# Designing a minibinder against a Planctomycetia response regulatory domain-containing protein

Target sequence: MIAYLSHDQVNRTLVRRMARRLGLDLVVLSLKEADQAVAADLLVLDLDSLPSDTRSKLFLRVGNGELRSGVAVHSYHLTSSEARTLQVAGVRVTRRLTAAVFVVRKLAVA

Starting binder: MLTEAERQEEIRKARAKLLQLEEYLEFMAGVTYEEIVAAEDVESSSVKGRLKPEQREHLKIYYDTQERLRELERQA

Predicted structure:
């Protein structure tokens, strides 16, 4: 299962359309469904959309390798230091949402 | 009013919003960055007629955010 977790309605709408166009079996989830999202085989995480507390907790979990999911993160805000931390943990990091969706599509085929 | 730290954070937020809306409009409506920036408001935009009401609302937010960014950068 591929999940997209975002609190931002614009981004959720966009990902639904991308998944439909690509024929990708991807579930779009809100913060209420965060437990389902972190249980996914592949997770696309919208860091910019998350409340500060949730963002901090998920950033640490992902950066410490605490999720079993293959993780892609997209963020327009991410600092170079934050990006490096995630990349060291094997997380795929992108600025564009489109790029994040294509990354998990590639991972799903592998 | 805004401290320098607050002003820089507002600038980061505005730039992120512009990037988000550019990606949204490109993917959802097929409009390019060049088409968007050729105008300064929805009414003068050549792409207005190609957009659904919700998409036009997001384009308005784009131009409003662009103006706010100019104001924030001018306060330096």
């Amino acid at each position: 299962m591929i999940a997209y977790l975002s609190h931002d309605q614009v981004n959720r709408t966009l990902v639904r359309r991308m998944a439909r166009r690509l024929g990708l079996d991807l579930v779009v989830l809100s913060l209420k469904e965060a437990d389902q999202a972190v249980a996914a085989d592949l997770l696309v995480l919208d860091l910019d959309s998350l409340p500060s507390d949730t963002r901090s907790k998920l950033f640490l979990r992902v950066g410490n390798g605490e999720l079993r999911s293959g993780v892609a993160v997209h963020s327009y805000h991410l600092t170079s230091s934050e990006a490096r931390t995630l990349q060291v943990a094997g997380v795929r990091v992108t600025r564009r949402l489109t790029a994040a969706v294509f990354v998990v599509r590639k991972l799903a085929v592998a | 009013m805004l401290t320098e730290a607050e002003r820089q954070e507002e600038i980061r937020k505005a730039r992120a919003k512009l990037l988000q809306l550019e990606e949204y409009l490109e993917f959802m409506a097929g409009v390019t960055y060049e088409e968007i920036v050729a105008a300064e408001d929805v009414e003068s935009s050549s792409v207005k007629g190609r957009l659904k009401p919700e998409q036009r609302e997001h384009l308005k937010i784009y131009y409003d955010t662009q103006e706010r960014l100019r104001e924030l950068e001018r306060q330096a």

All structures and outcomes here are computed predictions, not laboratory measurements.

## Round 1

Binder R15 has no steady target contact, while F27 lies against target L14, R17, M18 and R21. What do R15→K and F27→Y do together?

Predicted affinity is higher, and this becomes the template, the design that further substitutions build on. K15 makes no steady contact either. Y27 keeps the same neighbours but loses a backbone hydrogen bond to target R21, so the contacts leave the gain unexplained.

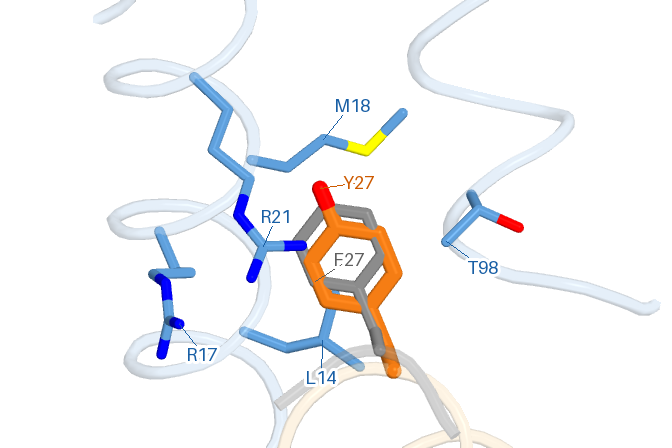
F27→Y beside target L14, R17, M18 and R21, with the old side chain gray, the new one orange and target residues blue. Only one of the repeated predictions is pictured each time, with dashes for its possible hydrogen bonds; the text counts only contacts that most of the models share.

## Round 2

Binder A16 touches target Y76 and H77, and L19 also meets Y76. What follows from A16→G with L19→A?

The pair lowers predicted affinity and is dropped. A19 still reaches Y76, but G16 only grazes the two rings. Smaller side chains probably bury less surface.

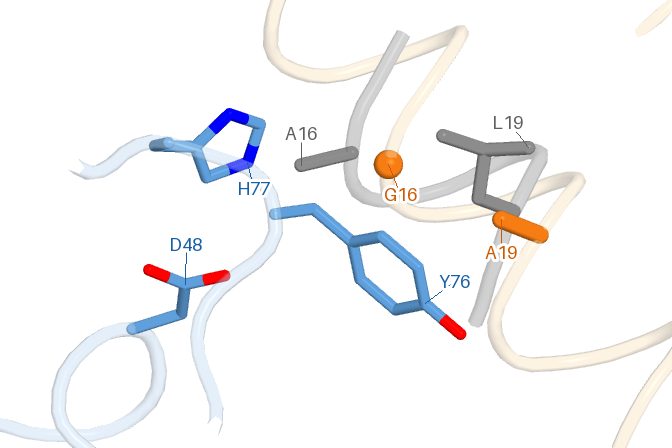
A16→G and L19→A near target Y76 and H77.

## Round 3

Binder R12 touches target H77, and M28 touches target R17. Binder E23 forms a salt bridge with target R96 and hydrogen bonds to Y76, T98 and the backbone of L97 and T98. How do R12→Q, E23→Q and M28→H fare?

Predicted affinity is far lower, and the template stays. The variant cannot be placed reliably on the target. Losing E23's charge is one plausible cause among the three changes.

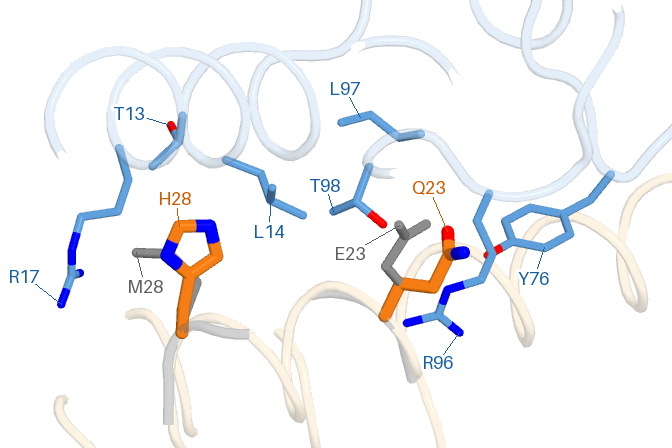
E23→Q and M28→H overlaid on the template's pose, near target R17, Y76, R96 and T98.

## Round 4

Binder E23 bonds to target Y76 and R96 through T98, while Y27 rests on target L14, R17, M18 and R21. What happens with E23→L and Y27→H?

The variant is discarded, with much lower predicted affinity and no dependable binding geometry. Leucine cannot supply glutamate's polar bonds, and histidine may cover the nonpolar patch less well.

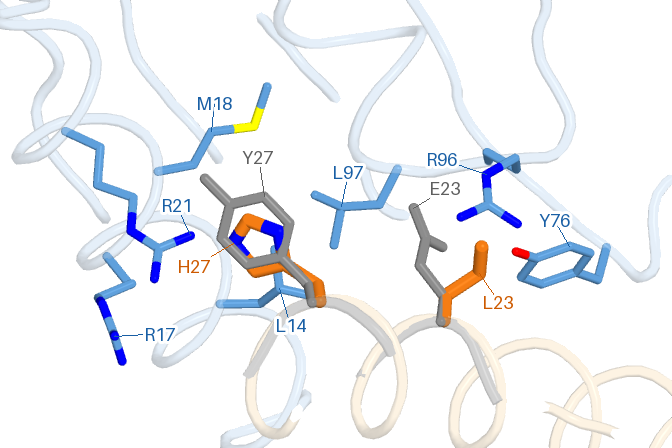
E23→L and Y27→H laid onto the template's pose, with target L14, M18, Y76 and R96.

## Round 5

Binder Q20 hydrogen-bonds to target D8 and N11, and M28 leans on target R17. Where do Q20→M and M28→I lead?

They lead to far lower predicted affinity, leaving the template unchanged. The new contacts are uncertain, but methionine lacks the amide that lets glutamine both donate and accept hydrogen bonds, a likely cost here.

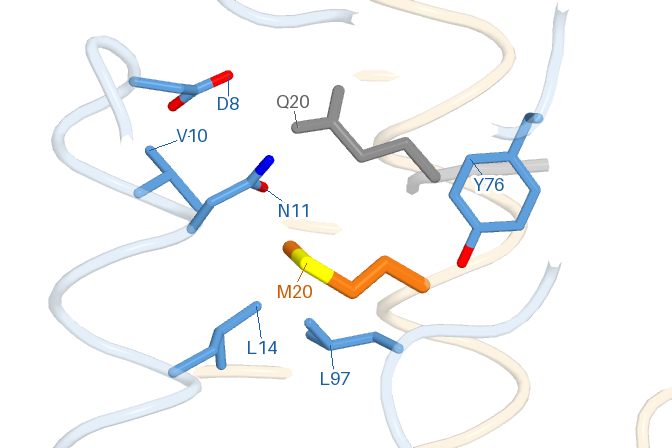
Q20→M near target D8, V10, N11 and Y76.

## Round 6

Binder R12 sits against H77 in a target loop. What does R12→V do alone?

It makes predicted affinity much lower, so arginine stays. No trustworthy arrangement of the complex emerges. Valine may be too short to reach the loop, and its branching suits a helix less well.

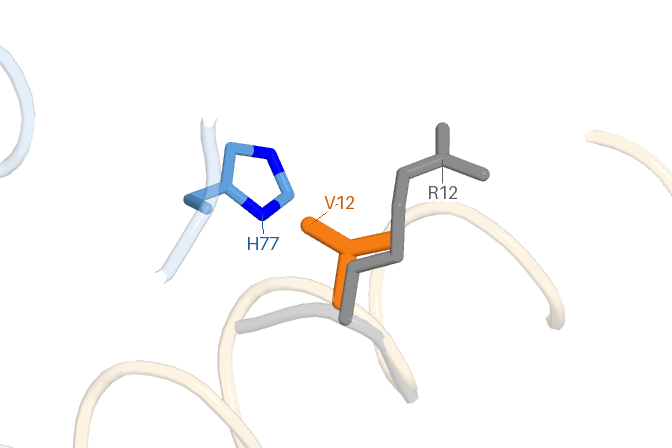
R12→V superimposed on the template's pose beside target H77.

## Round 7

Binder K13 grazes target H77, L19 touches target Y76, and M28 meets target R17. What comes of K13→F, L19→Q and M28→V?

Predicted affinity is higher, and all three enter the template. F13 lies against H77, Q19 retains Y76, and V28 touches target T13 and L14, with a backbone hydrogen bond to R17. Elsewhere, binder Q20 and E23 settle against Y76, and binder Y24 against T13. Binder R12, Q20 and Y27 lose packing with target H77, N11 and R17, respectively. Ring contact at H77 and a shifted helix may both help, though no substitution can be credited alone.

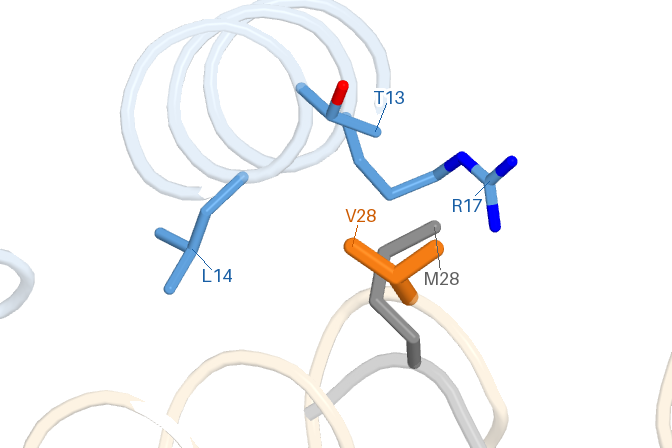
M28→V beside target T13, L14 and R17.

## Round 8

Binder A16 still touches target Y76 and H77. How does this template respond to A16→G by itself?

Glycine gives higher predicted affinity and is kept. It makes only faint contact with those rings, which does not explain the gain. The result points to L19→A as the liability in round 2, although the template has since changed.

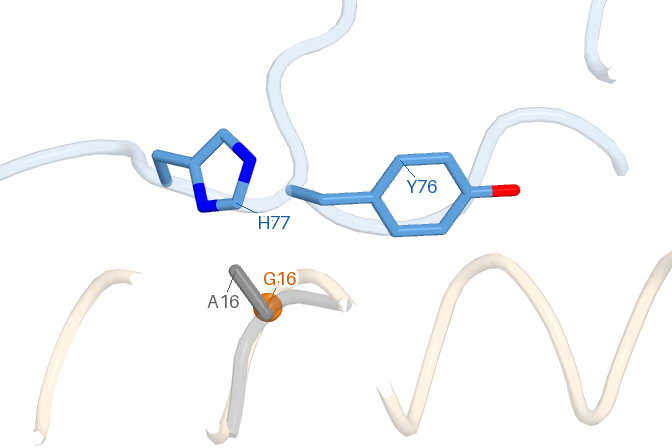
A16→G next to target Y76 and H77.

## Round 9

Binder Q20 bonds to target D8 and N11, E23 pairs with target R96, and Y27 touches target L14, M18 and T98. What is the effect of Q20→Y, E23→D and Y27→W?

With predicted affinity far lower, none is adopted. The binder's placement is unresolved. Tyrosine may crowd the polar site, and aspartate, though still negative, may be too short for glutamate's bonds.

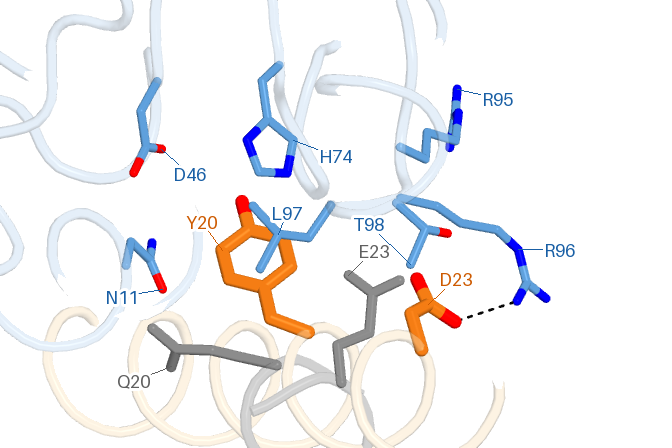
Q20→Y and E23→D with target N11, R96, L97 and T98.

## Round 10

Binder E22 just brushes target R96, while Y24 covers target V10 and T13. What do E22→N and Y24→R bring?

They bring much lower predicted affinity and no convincing complex, so the template holds. Removing an acid and adding a base may be unfavorable beside this arginine-rich surface, as may losing the ring over V10.

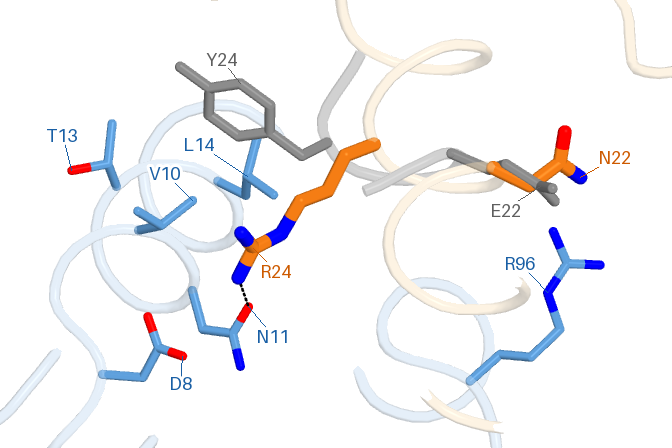
E22→N and Y24→R near target V10, T13 and R96.

## Round 11

Binder Q19 touches target Y76, R95 and R96, Q20 bonds to target D8 and N11, and Y24 meets target V10 and T13. How do Q19→H, Q20→M and Y24→W compare?

Predicted affinity comes out far lower, and the set is dropped. Its contacts cannot be assigned reliably. As in round 5, losing the Q20 amide is a suspect, but either new ring could also fit poorly.

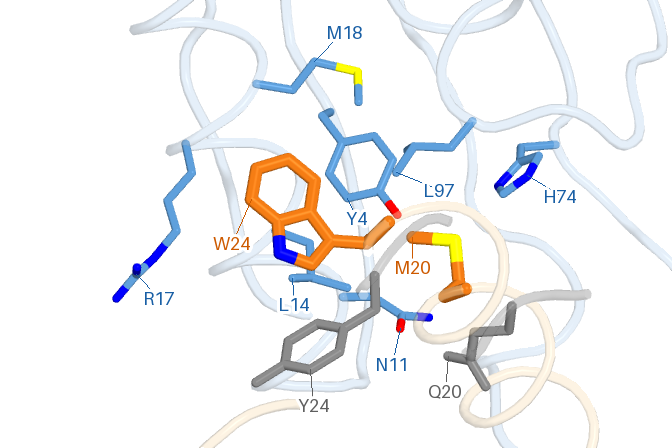
Q20→M and Y24→W with target N11, L14, R17 and M18.

## Round 12

Binder Q20 hydrogen-bonds to target D8 and N11, and E23 has its salt bridge to target R96. What results from Q20→K and E23→R?

The template stands, as predicted affinity is much lower and the binding mode unclear. Lysine could in principle pair with D8, but arginine at position 23 probably repels R96.

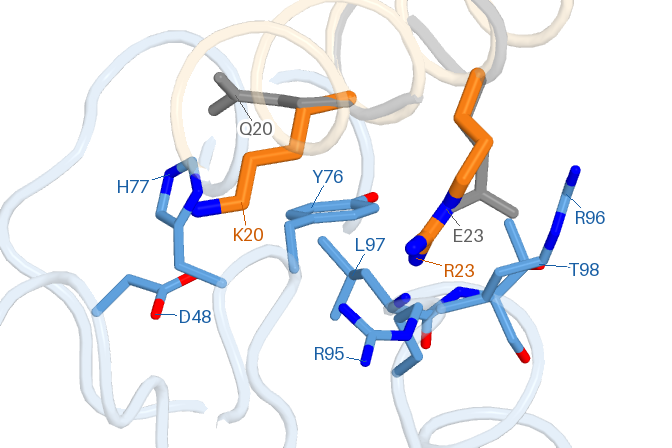
Q20→K and E23→R overlaid on the template's pose, near target Y76, R95 and R96.

## Round 13

Binder Q19 lies along target Y76, R95 and R96. Binder Y27 touches target L14, M18 and T98, with a backbone hydrogen bond to R21. What changes with Q19→M and Y27→W?

Predicted affinity is higher, and both join the template. M19 keeps the same partners, while W27 retains tyrosine's contacts and adds packing against target R21, L22 and F102. Binder R12 again rests on target H77. The larger ring plausibly fills the hydrophobic patch better, though M19 may contribute. This also suggests that round 9's loss stems from position 20 or 23.

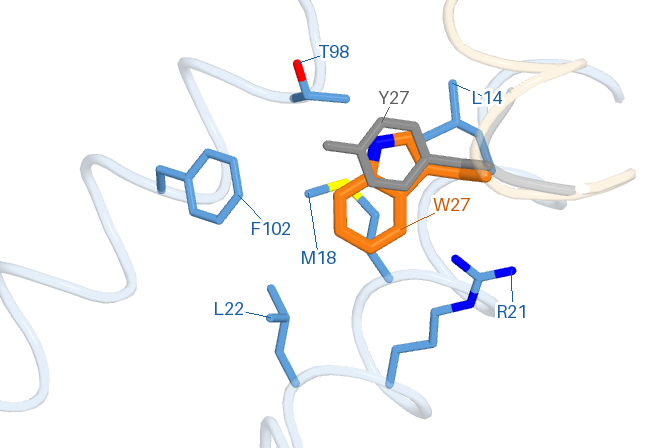
Y27→W among target L14, M18, R21, L22, T98 and F102.

## Round 14

Binder E23 pairs with target R96 and hydrogen-bonds to Y76, T98 and the L97 backbone. What does the single substitution E23→K do?

Lysine leaves predicted affinity far lower and is rejected. No reliable bound structure is found. The charge reversal probably turns attraction to R96 into repulsion while removing the hydrogen-bond acceptors.

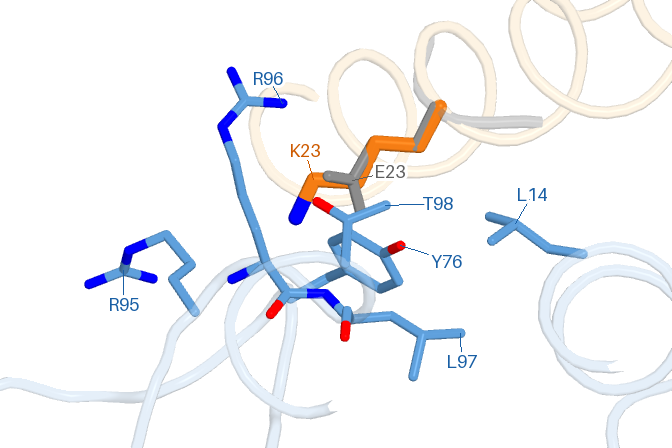
E23→K laid onto the template's pose, with target Y76, R96, L97 and T98.

## Round 15

Binder F13 rests on target H77, which K17 only skims, and M19 touches target Y76, R95 and R96. How do F13→S, K17→Q and M19→V turn out?

Much lower predicted affinity rules them out, and the binder's position is uncertain. Serine and valine may be too small to maintain packing against these target loops.

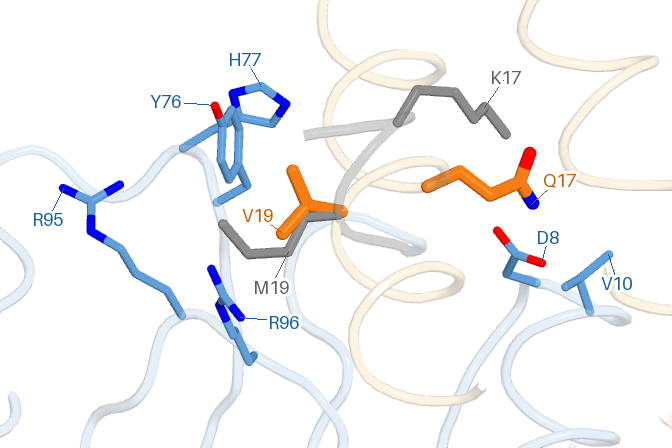
M19→V and K17→Q near target Y76, H77, R95 and R96.

## Round 16

Binder M19 touches target Y76, R95 and R96, beside E23's bonds to target Y76 and R96 through T98. What follows M19→W with E23→Q?

Predicted affinity is far lower, so the template is retained. W19 meets R96 and T98, while Q23 loses glutamate's bonds and touches target L14 instead. Binder R12 loses its hydrogen bond to the target H77 backbone and its packing with H77 and T79. Added bulk and lost charge may together displace the helix.

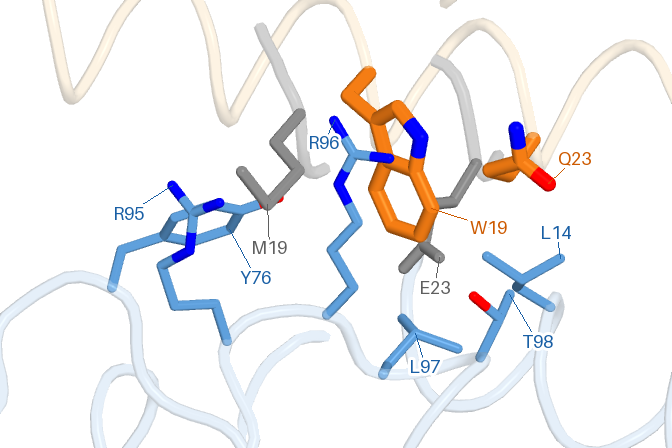
M19→W and E23→Q with target L14, Y76, R96 and T98.

## The resulting design

The best design comes from round 13, with far higher predicted affinity than the start. It carries K13→F, R15→K, A16→G, L19→M, F27→W and M28→V.

Final binder: MLTEAERQEEIRFAKGKLMQLEEYLEWVAGVTYEEIVAAEDVESSSVKGRLKPEQREHLKIYYDTQERLRELERQA

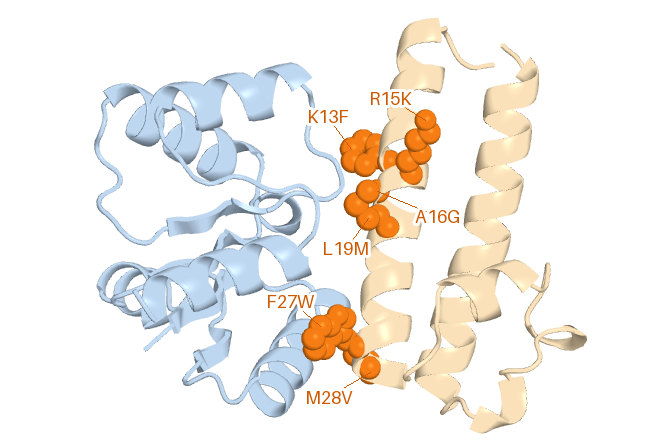
The final complex, with the target pale blue, the binder pale orange and side chains that differ from the start as orange spheres.

## What this target wants

The predictions favor a binder helix that combines a polar anchor with hydrophobic packing. Glutamate at binder position 23 engages target R96 and nearby hydrogen-bond donors, glutamine at 20 bonds to target D8 and N11, and arginine at 12 reaches target H77. Single substitutions support keeping E23 and R12, whereas Q20 changes only in combinations.

Around these, the favored binder has tryptophan at 27 over target L14, M18, L22 and F102, phenylalanine at 13 against H77, and tyrosine at 24 over V10. It also has a long, flexible side chain at 19, glycine at 16, valine at 28, and glutamate at 22 pairing with target R96. Of these, only glycine's benefit is isolated.

The predictions argue against positive charge at 23 and valine at 12. With less certainty, they also disfavor other replacements of E23, removing the Q20 amide, giving up E22 and Y24 together, and placing short or ring-bearing side chains at 19.